The starting design is a 77-residue minibinder that lays a loop and neighbouring strands against its target, an SseB protein N-terminal domain-containing protein from Eubacteriales.

Target sequence: MDEYKNFTEEMLKDGSTLCYLKHRFLSKKTREQLDWLLACLRDSVLIVPTLPVSGKPDFLESDDGVRFLPVFSQEKQLPPDYMEEFDLRRMGIEECVGLAKEYPDCSGLVLDGFTEAMIIEYDLTDAILRIPSRLHPKEEEKGDAEA

Starting binder: MLTLSERLLKISLLMKRILGDDSDEIYPPFKARDGKYYFEVNGKYYHAVLEGDRATVTSSDGKEVYVFDLKELEAVQ

The predicted pose of the binder on its target:
């Protein structure tokens, strides 16, 4: 627990801490592990594949036909042949949710959908966004901090 | 009769056996916009295309191809 409170911007930038916390939560699904994972997600920078011309994202479809916006913890989470068709954008969770909600058929996010996938539905994204950002304050607040 | 999800999970497990990945970790599949199911074994990516009772798995670099009979997959359990 205490080792996760020492997150550096560099640790969150490469996505390895996020990937580790995802694995821990998916292995045991305790409330404490979820809370740490959500706090990590709040400040994480995620990779989002978007088409070069249109800027539209892909969507990953579950076996019951539900569509999710694919987001990735690390570039190595994308298959090289899949990745070639897209521009890879780096987006915080707030931007990811905004993009997903532009599409009425999208039911949330899927983190690392080609490996140890985690579906993040909108009730969970709402919970993440209620967590105050520690590393990425709102643009308005960050601009004020320049003084 | 296995569901689509069960077939894809068994394909992932069988690929692990073939490639010497000793983990039993398999994950729910998702279909990408190109109709393919991407997955990872031993740090290398593959994609599956299902056509009737046949699944064709191709490595991301195109150099490996594996063909599975889905009826045979039902017998692996």
């Amino acid at each position: 627990m205490d080792e996760y409170k020492n997150f550096t911007e560099e640790m969150l930038k490469d996505g390895s801490t996020l990937c580790y916390l995802k694995h821990r939560f998916l292995s045991k699904k305790t409330r404490e592990q979820l809370d740490w994972l959500l706090a990590c997600l709040r400040d994480s920078v995620l990779i989002v594949p978007t088409l070069p011309v249109s800027g539209k994202p892909d969507f990953l479809e579950s076996d019951d036909g539900v569509r999710f916006l694919p987001v990735f913890s690390q570039e190595k989470q994308l298959p090289p042949d899949y990745m070639e068709e897209f521009d890879l954008r780096r987006m915080g969770i707030e931007e990811c949710v905004g993009l997903a909600k532009e599409y009425p058929d999208c039911s949330g996010l899927v983190l690392d959908g080609f490996t140890e996938a985690m579906i993040i539905e909108y009730d969970l994204t709402d919970a993440i966004l209620r967590i105050p950002s520690r590393l990425h304050p709102k643009e308005e607040e960050k601009g004020d901090a320049e003084a | 009769m296995l569901t689509l999800s069960e077939r894809l999970l068994k394909i992932s497990l069988l690929m692990k056996r073939i490639l010497g990945d000793d983990s039993d970790e398999i994950y729910p599949p998702f279909k990408a916009r190109d109709g393919k199911y991407y997955f990872e074994v031993n740090g290398k990516y593959y994609h599956a295309v299902l056509e009737g009772d046949r699944a064709t798995v191709t490595s991301s670099d195109g150099k490996e191809v594996y063909v599975f009979d889905l009826k045979e997959l039902e017998a692996v359990q």

In the binder's loop, F30 nestles among target L60, F68, V110 and I119, and K31 pairs backbones with target E61. On the strands, binder Y38 rests against target P79, Y82 and F114, while binder Y45 lies along target Q77 to P80. Every structure here is modelled, and every verdict on binding is a prediction drawn from those models.

## Positions 31 and 45

Is K31H+Y45N predicted to disrupt association with the target? Yes, severely, and the starting design remains the current lead. The variant cannot be placed reliably. Asparagine is probably too short to mimic tyrosine, which covers target P79 and hydrogen-bonds to the K76 and Q77 backbone, though K31H may share the blame.

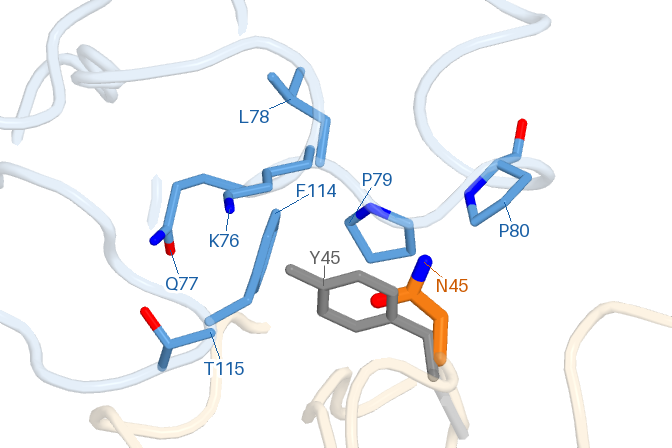
Y45N overlaid on the earlier pose near target K76 to P80, with the old side chain gray, the new one orange and target residues blue. Only one of the repeated predictions is pictured each time, with dashes for its possible hydrogen bonds; the description keeps to bonds found in a majority of the models.

## Positions 25 and 38

Does the E25D+Y38Q variant bind more tightly in the model than the current lead? No, far less tightly, with no dependable pose. Binder E25 hardly reaches the target, so suspicion falls on losing the ring that meets target P79, Y82 and F114.

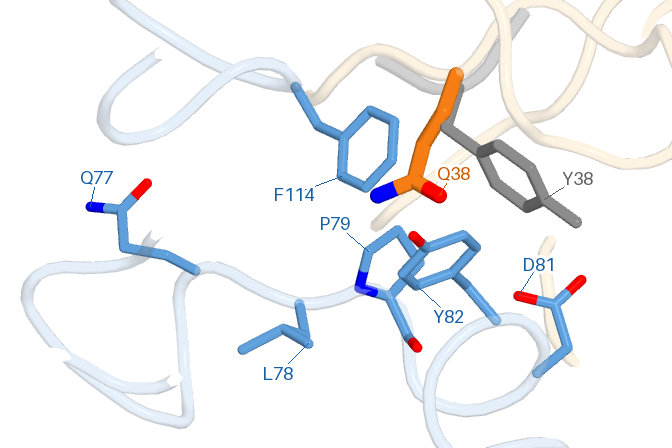
Y38Q overlaid on the earlier pose beside target P79, Y82 and F114.

## Positions 5, 30, 31 and 40

In what direction, if any, does S5F+F30Y+K31Y+E40D move predicted binding? Steeply downward, leaving the pose uncertain. F30Y brings a hydroxyl to a largely nonpolar pocket and S5F removes a hydrogen bond to target D63, but neither effect is isolated.

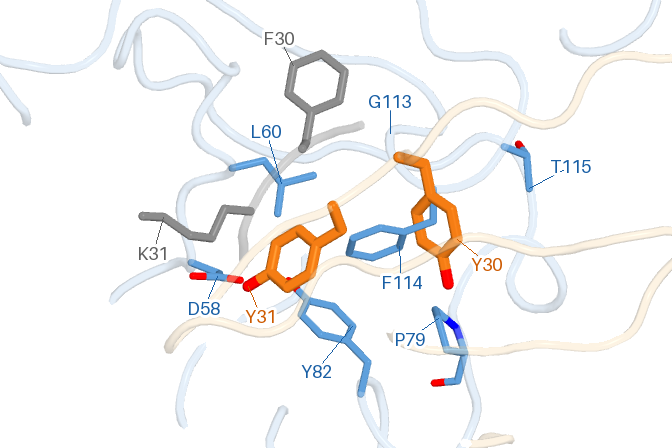
F30Y and K31Y overlaid on the earlier pose near target L60, G113 and F114.

## Positions 23 and 33

Does S23D+R33G disrupt the modelled association? No, it is about the same, and the current lead stays. Position 23 makes no lasting contact either way. Glycine gives up arginine's contacts with target L51, D58 and F86 but forms backbone hydrogen bonds with D58 and F59, which may compensate.

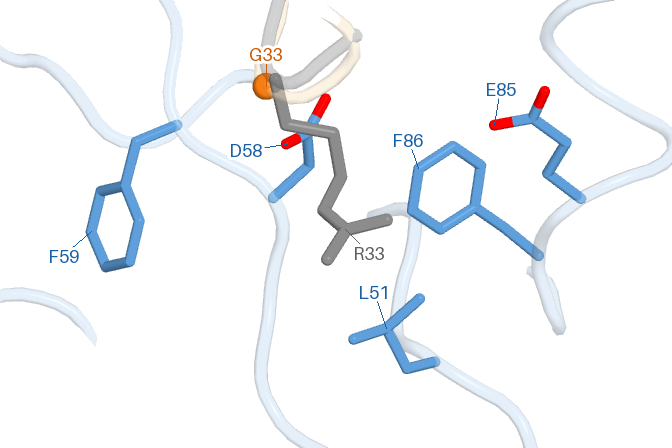
R33G with target L51, D58, F59 and F86.

## Positions 30 and 33

Is the F30H+R33W variant expected to bind more tightly? No, much less tightly, and its placement is unresolved. Histidine is a polar substitute for a ring tucked among target L60, F68 and V110, although tryptophan's bulk could also interfere.

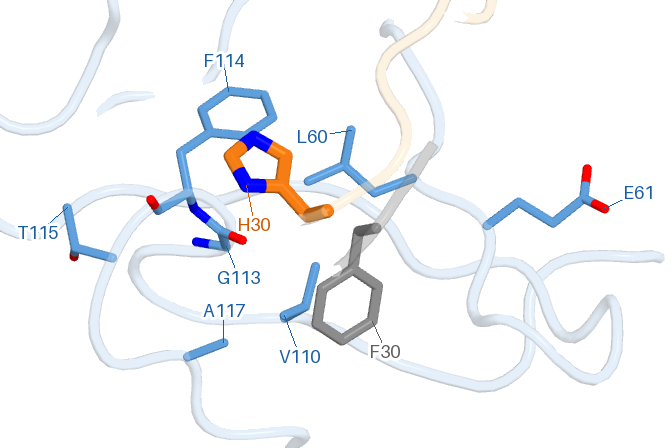
F30H overlaid on the earlier pose near target L60, V110 and A117.

## Positions 38 and 45

Which way, if at all, does Y38M+Y45M move computed binding? Sharply downward, with no trustworthy pose. Methionine is hydrophobic but lacks tyrosine's flat face and hydroxyl, so the surface around target P79 seems to need more than a greasy partner.

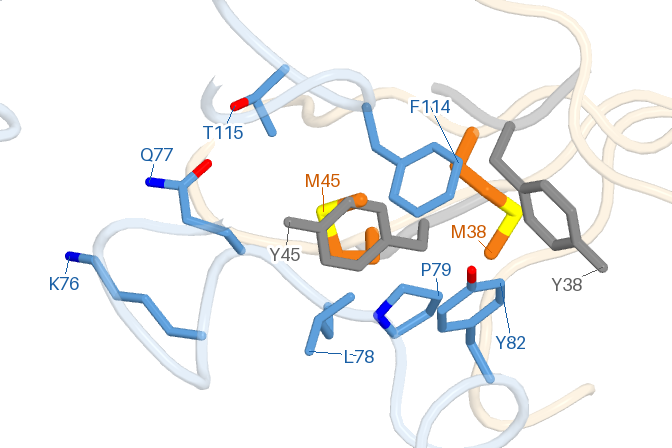
Y45M and Y38M near target Q77, P79, Y82 and F114.

## Positions 27 and 31

Does Y27V+K31V disrupt the predicted association? Yes, it weakens it. Binder V27 keeps target T115 and trades E116 for F114. V31 retains the backbone bond to target E61 but no longer rests against it, and binder F30 loses E61 and G113, suggesting a less snug loop.

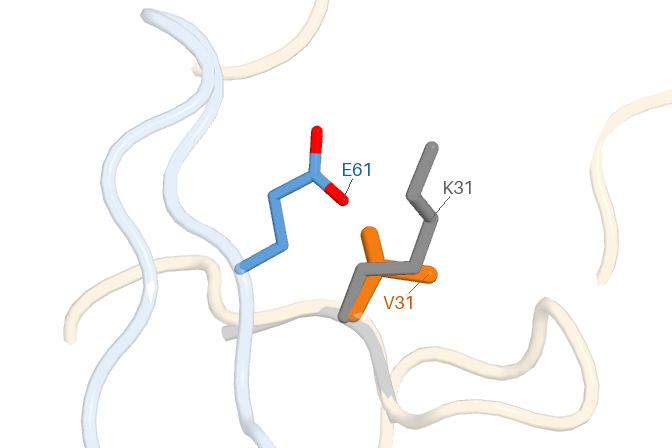
K31V beside target E61.

## Positions 27, 31, 32 and 38

Does the Y27H+K31G+A32N+Y38L variant bind more tightly in the model? No, far less tightly, and no convincing pose emerges. Glycine may loosen the backbone that pairs with target E61, while both binder residues touching target Y82 change at once. The causes cannot be separated.

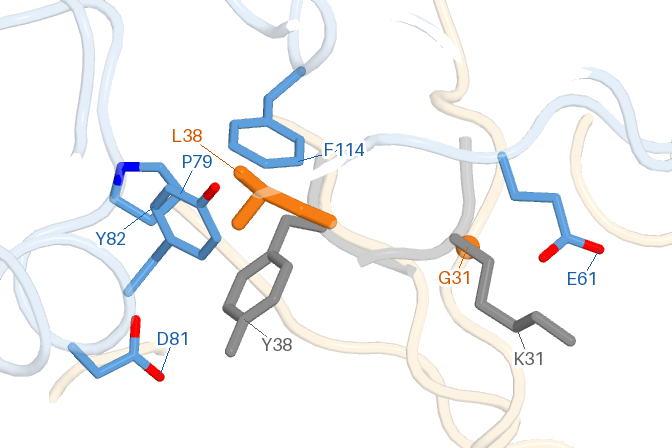
Y38L and K31G overlaid on the earlier pose near target E61, P79 and Y82.

## Positions 31 and 45 again

Where does K31N+Y45W take predicted binding? Downward. Tryptophan adds contact with target F114 but forfeits the hydrogen bonds to the K76 and Q77 backbone. Binder N31 keeps only its backbone link to target E61, and binder F30 again slips from target G113. Either substitution could be responsible.

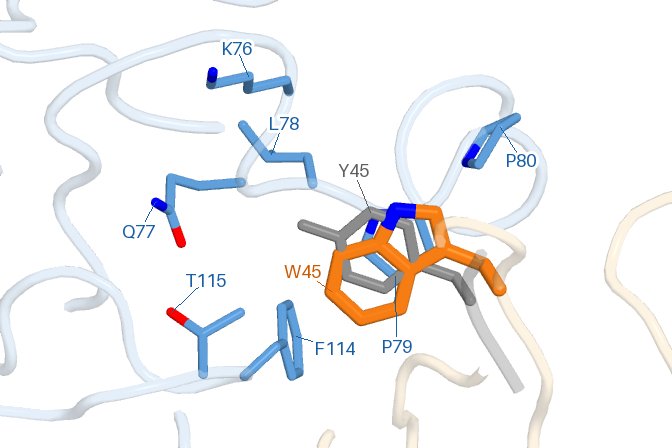
Y45W with target K76 to P80, F114 and T115.

## Another pair at 31 and 45

Is K31R+Y45L expected to disrupt association? Yes, badly, and the model settles on no clear pose. Arginine preserves lysine's charge, whereas leucine offers target Q77 to P80 neither a ring nor a hydroxyl, making it the likelier culprit.

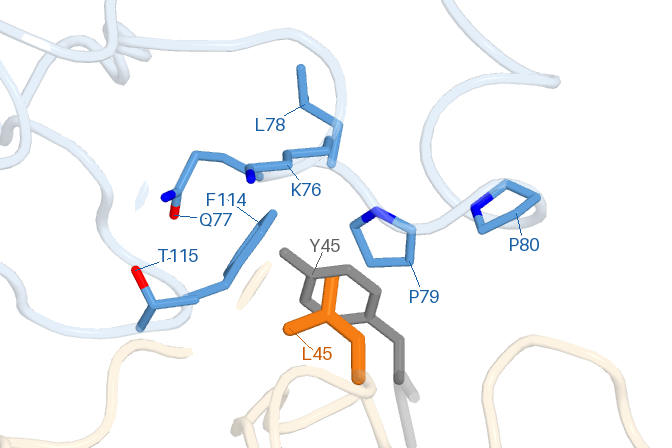
Y45L with target K76 to P80, F114 and T115.

## Positions 5 and 27

Is the S5A+Y27N variant predicted to bind more tightly? Yes, more tightly, and it becomes the current lead. Asparagine swaps tyrosine's contacts with target T115 and E116 for a hydrogen bond to the A117 backbone, and binder E40 now pairs backbones with target F114. These gains plausibly outweigh the hydrogen bond to target D63 that alanine gives up.

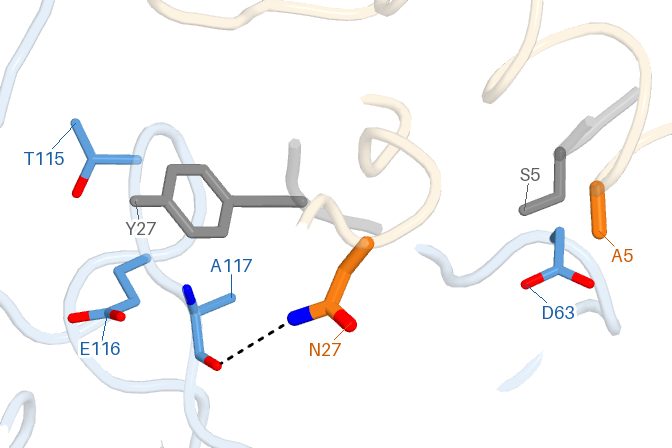
Y27N and S5A with target D63, T115, E116 and A117.

## Positions 29 and 45

In what direction, if any, does P29M+Y45W move modelled binding? Upward, so both substitutions are carried forward. Methionine only grazes target E61 and D63. Tryptophan loses tyrosine's hydrogen bonds but extends to target P80 and F114, while binder N27 bonds to the target T115 backbone. Tryptophan's earlier setback may therefore reflect K31N or the different background.

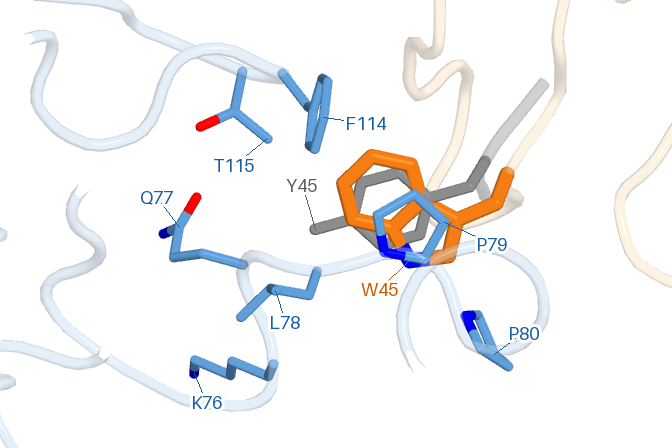
Y45W with target Q77 to P80, F114 and T115.

## Positions 5 and 32

Does A5E+A32V disrupt the computed association? Yes, greatly. Glutamate puts negative charge beside target D63. Valine adds contacts with target L60 and F114, yet neighbouring binder R33 loses L51 and D58. Repulsion, crowding or both could explain the fall.

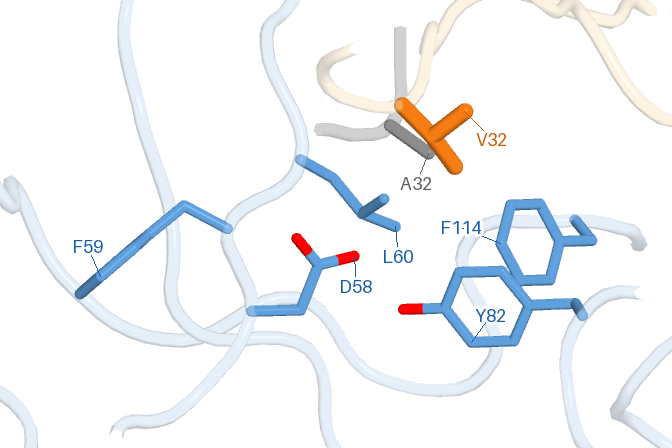
A32V with target D58, L60, Y82 and F114.

## Positions 27 and 60

Does the N27D+S60V variant bind more tightly in the model? No, less tightly. Aspartate cannot donate asparagine's hydrogen bond to the target T115 backbone, and it brings like charge near E116. Valine still touches target D81 but loses serine's hydrogen bond, so both changes plausibly cost something.

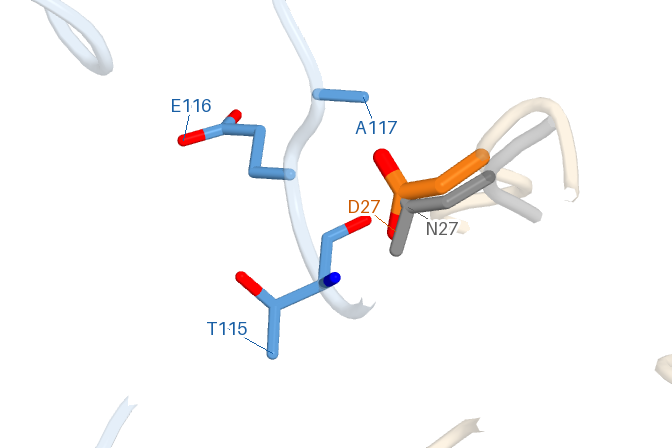
N27D with target T115, E116 and A117.

## Positions 25, 45, 70 and 72

Which way, if at all, does E25S+W45Y+L70E+E72D move predicted binding? Upward, making this the current lead. Serine removes a negative charge near target E116, and tyrosine restores the hydrogen bonds to the target K76 and Q77 backbone. Binder N27 shifts its bonding to the target G113 and A117 backbone, and binder E40 pairs with F114 again. Positions 70 and 72 make no lasting contact, and no single substitution can claim the gain.

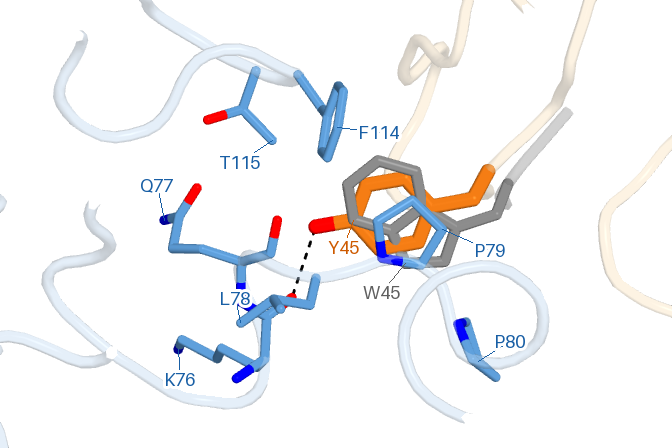
W45Y with target K76 to P80, F114 and T115.

## Positions 31 and 32

Is K31Q+A32E predicted to disrupt association? Yes, severely, and the pose becomes unreliable. The pair removes a positive charge beside target E61 and puts a long acid where alanine meets target Y82, probably a poor match for this acidic region.

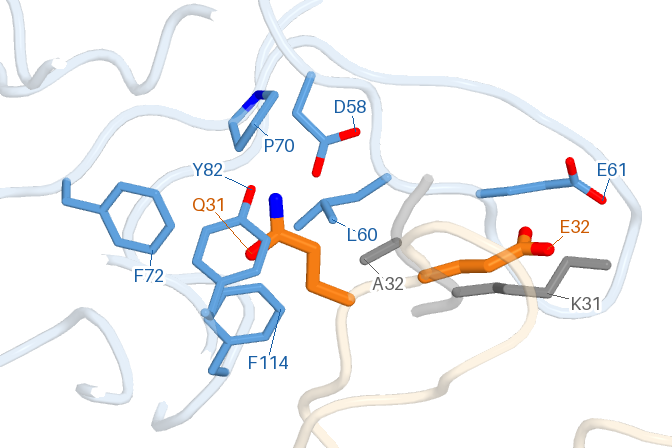
K31Q and A32E overlaid on the earlier pose near target D58, E61 and Y82.

## Positions 31 and 38

Is the K31L+Y38R variant expected to bind more tightly? No, far less tightly. Arginine forms a salt bridge with target D81 but leaves P79, and leucine keeps only the backbone bond to target E61. Binder N27 also trades its bonds to target G113 and A117 for T115. The new charge pairing apparently cannot repay these losses.

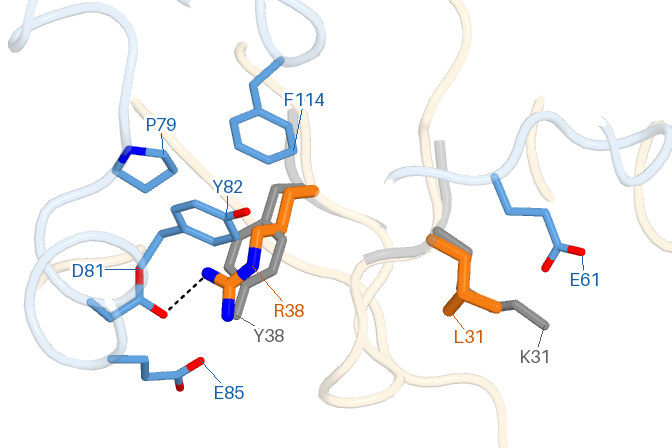
Y38R and K31L with target E61, P79, D81 and Y82.

## Positions 28 and 32

Where does P28W+A32S take computed binding? Downward. Tryptophan, like proline, merely brushes target G113. Serine exchanges contact with target Y82 for a hydrogen bond to D58, and binder N27 loses its bonds to the target backbone, perhaps because proline helped shape the loop.

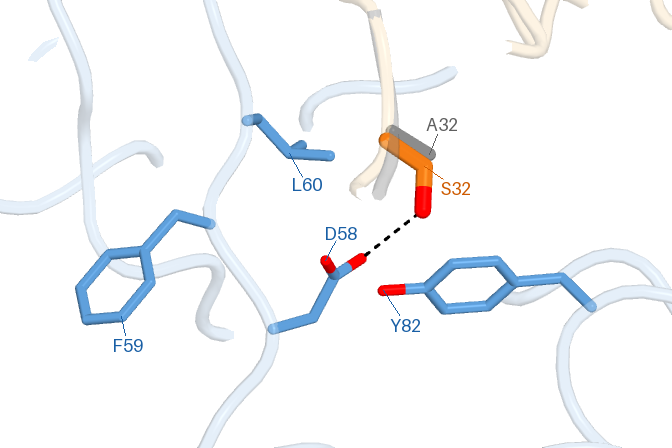
A32S with target D58, L60 and Y82.

## Positions 8, 31, 33 and 40

Does L8F+K31M+R33L+E40K disrupt the modelled association? Yes, heavily. Binder F8 has no lasting contact, M31 keeps only its backbone bond to target E61, and K40 loses the pairing with target F114. Binder L33 trades target L51 and F86 for F59, and binder A32 leaves target Y82. The damage may be cumulative.

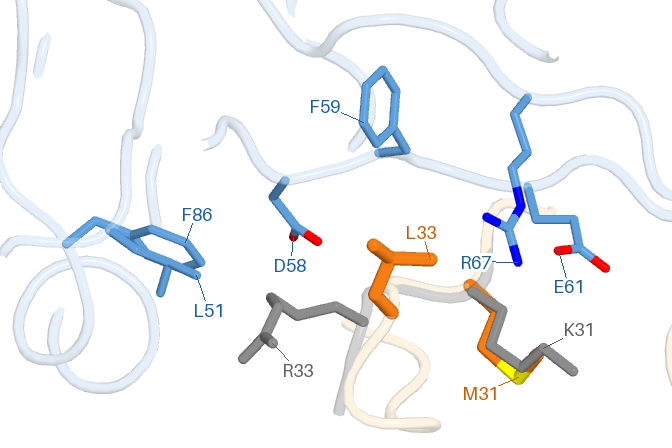
R33L and K31M with target L51, D58, F59, E61 and F86.

## What the target asks of a binder

The best design carries S5A+E25S+Y27N+P29M+L70E+E72D. It is predicted to bind far better than the starting design, with a confidently modelled interface.

Final binder: MLTLAERLLKISLLMKRILGDDSDSINPMFKARDGKYYFEVNGKYYHAVLEGDRATVTSSDGKEVYVFDEKDLEAVQ

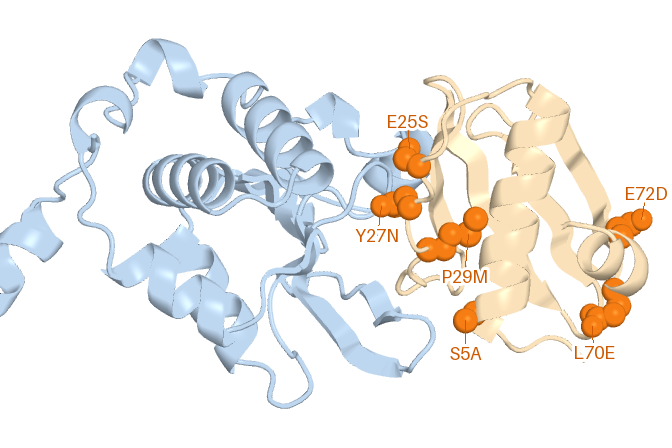
The final complex, with the target pale blue, the binder pale orange and side chains that differ from the start as orange spheres.

Since substitutions always come in groups, individual preferences are inferences. The predictions favor aromatic anchors on the binder: phenylalanine at 30 in the nonpolar pocket, tyrosine at 38 against target P79, Y82 and F114, and tyrosine or tryptophan at 45. They favor lysine at 31 beside target E61, and small alanine at 32 against target Y82. Around these, they favor asparagine at 27 and glutamate at 40, both bonding to the target backbone, and H47 and S60 as hydrogen-bond partners for target D81. Position 33 appears to tolerate glycine.

The predictions argue against polar rings at 30, non-aromatic replacements at 38 or 45, bulk at 32, and new acids near target D63 or E116.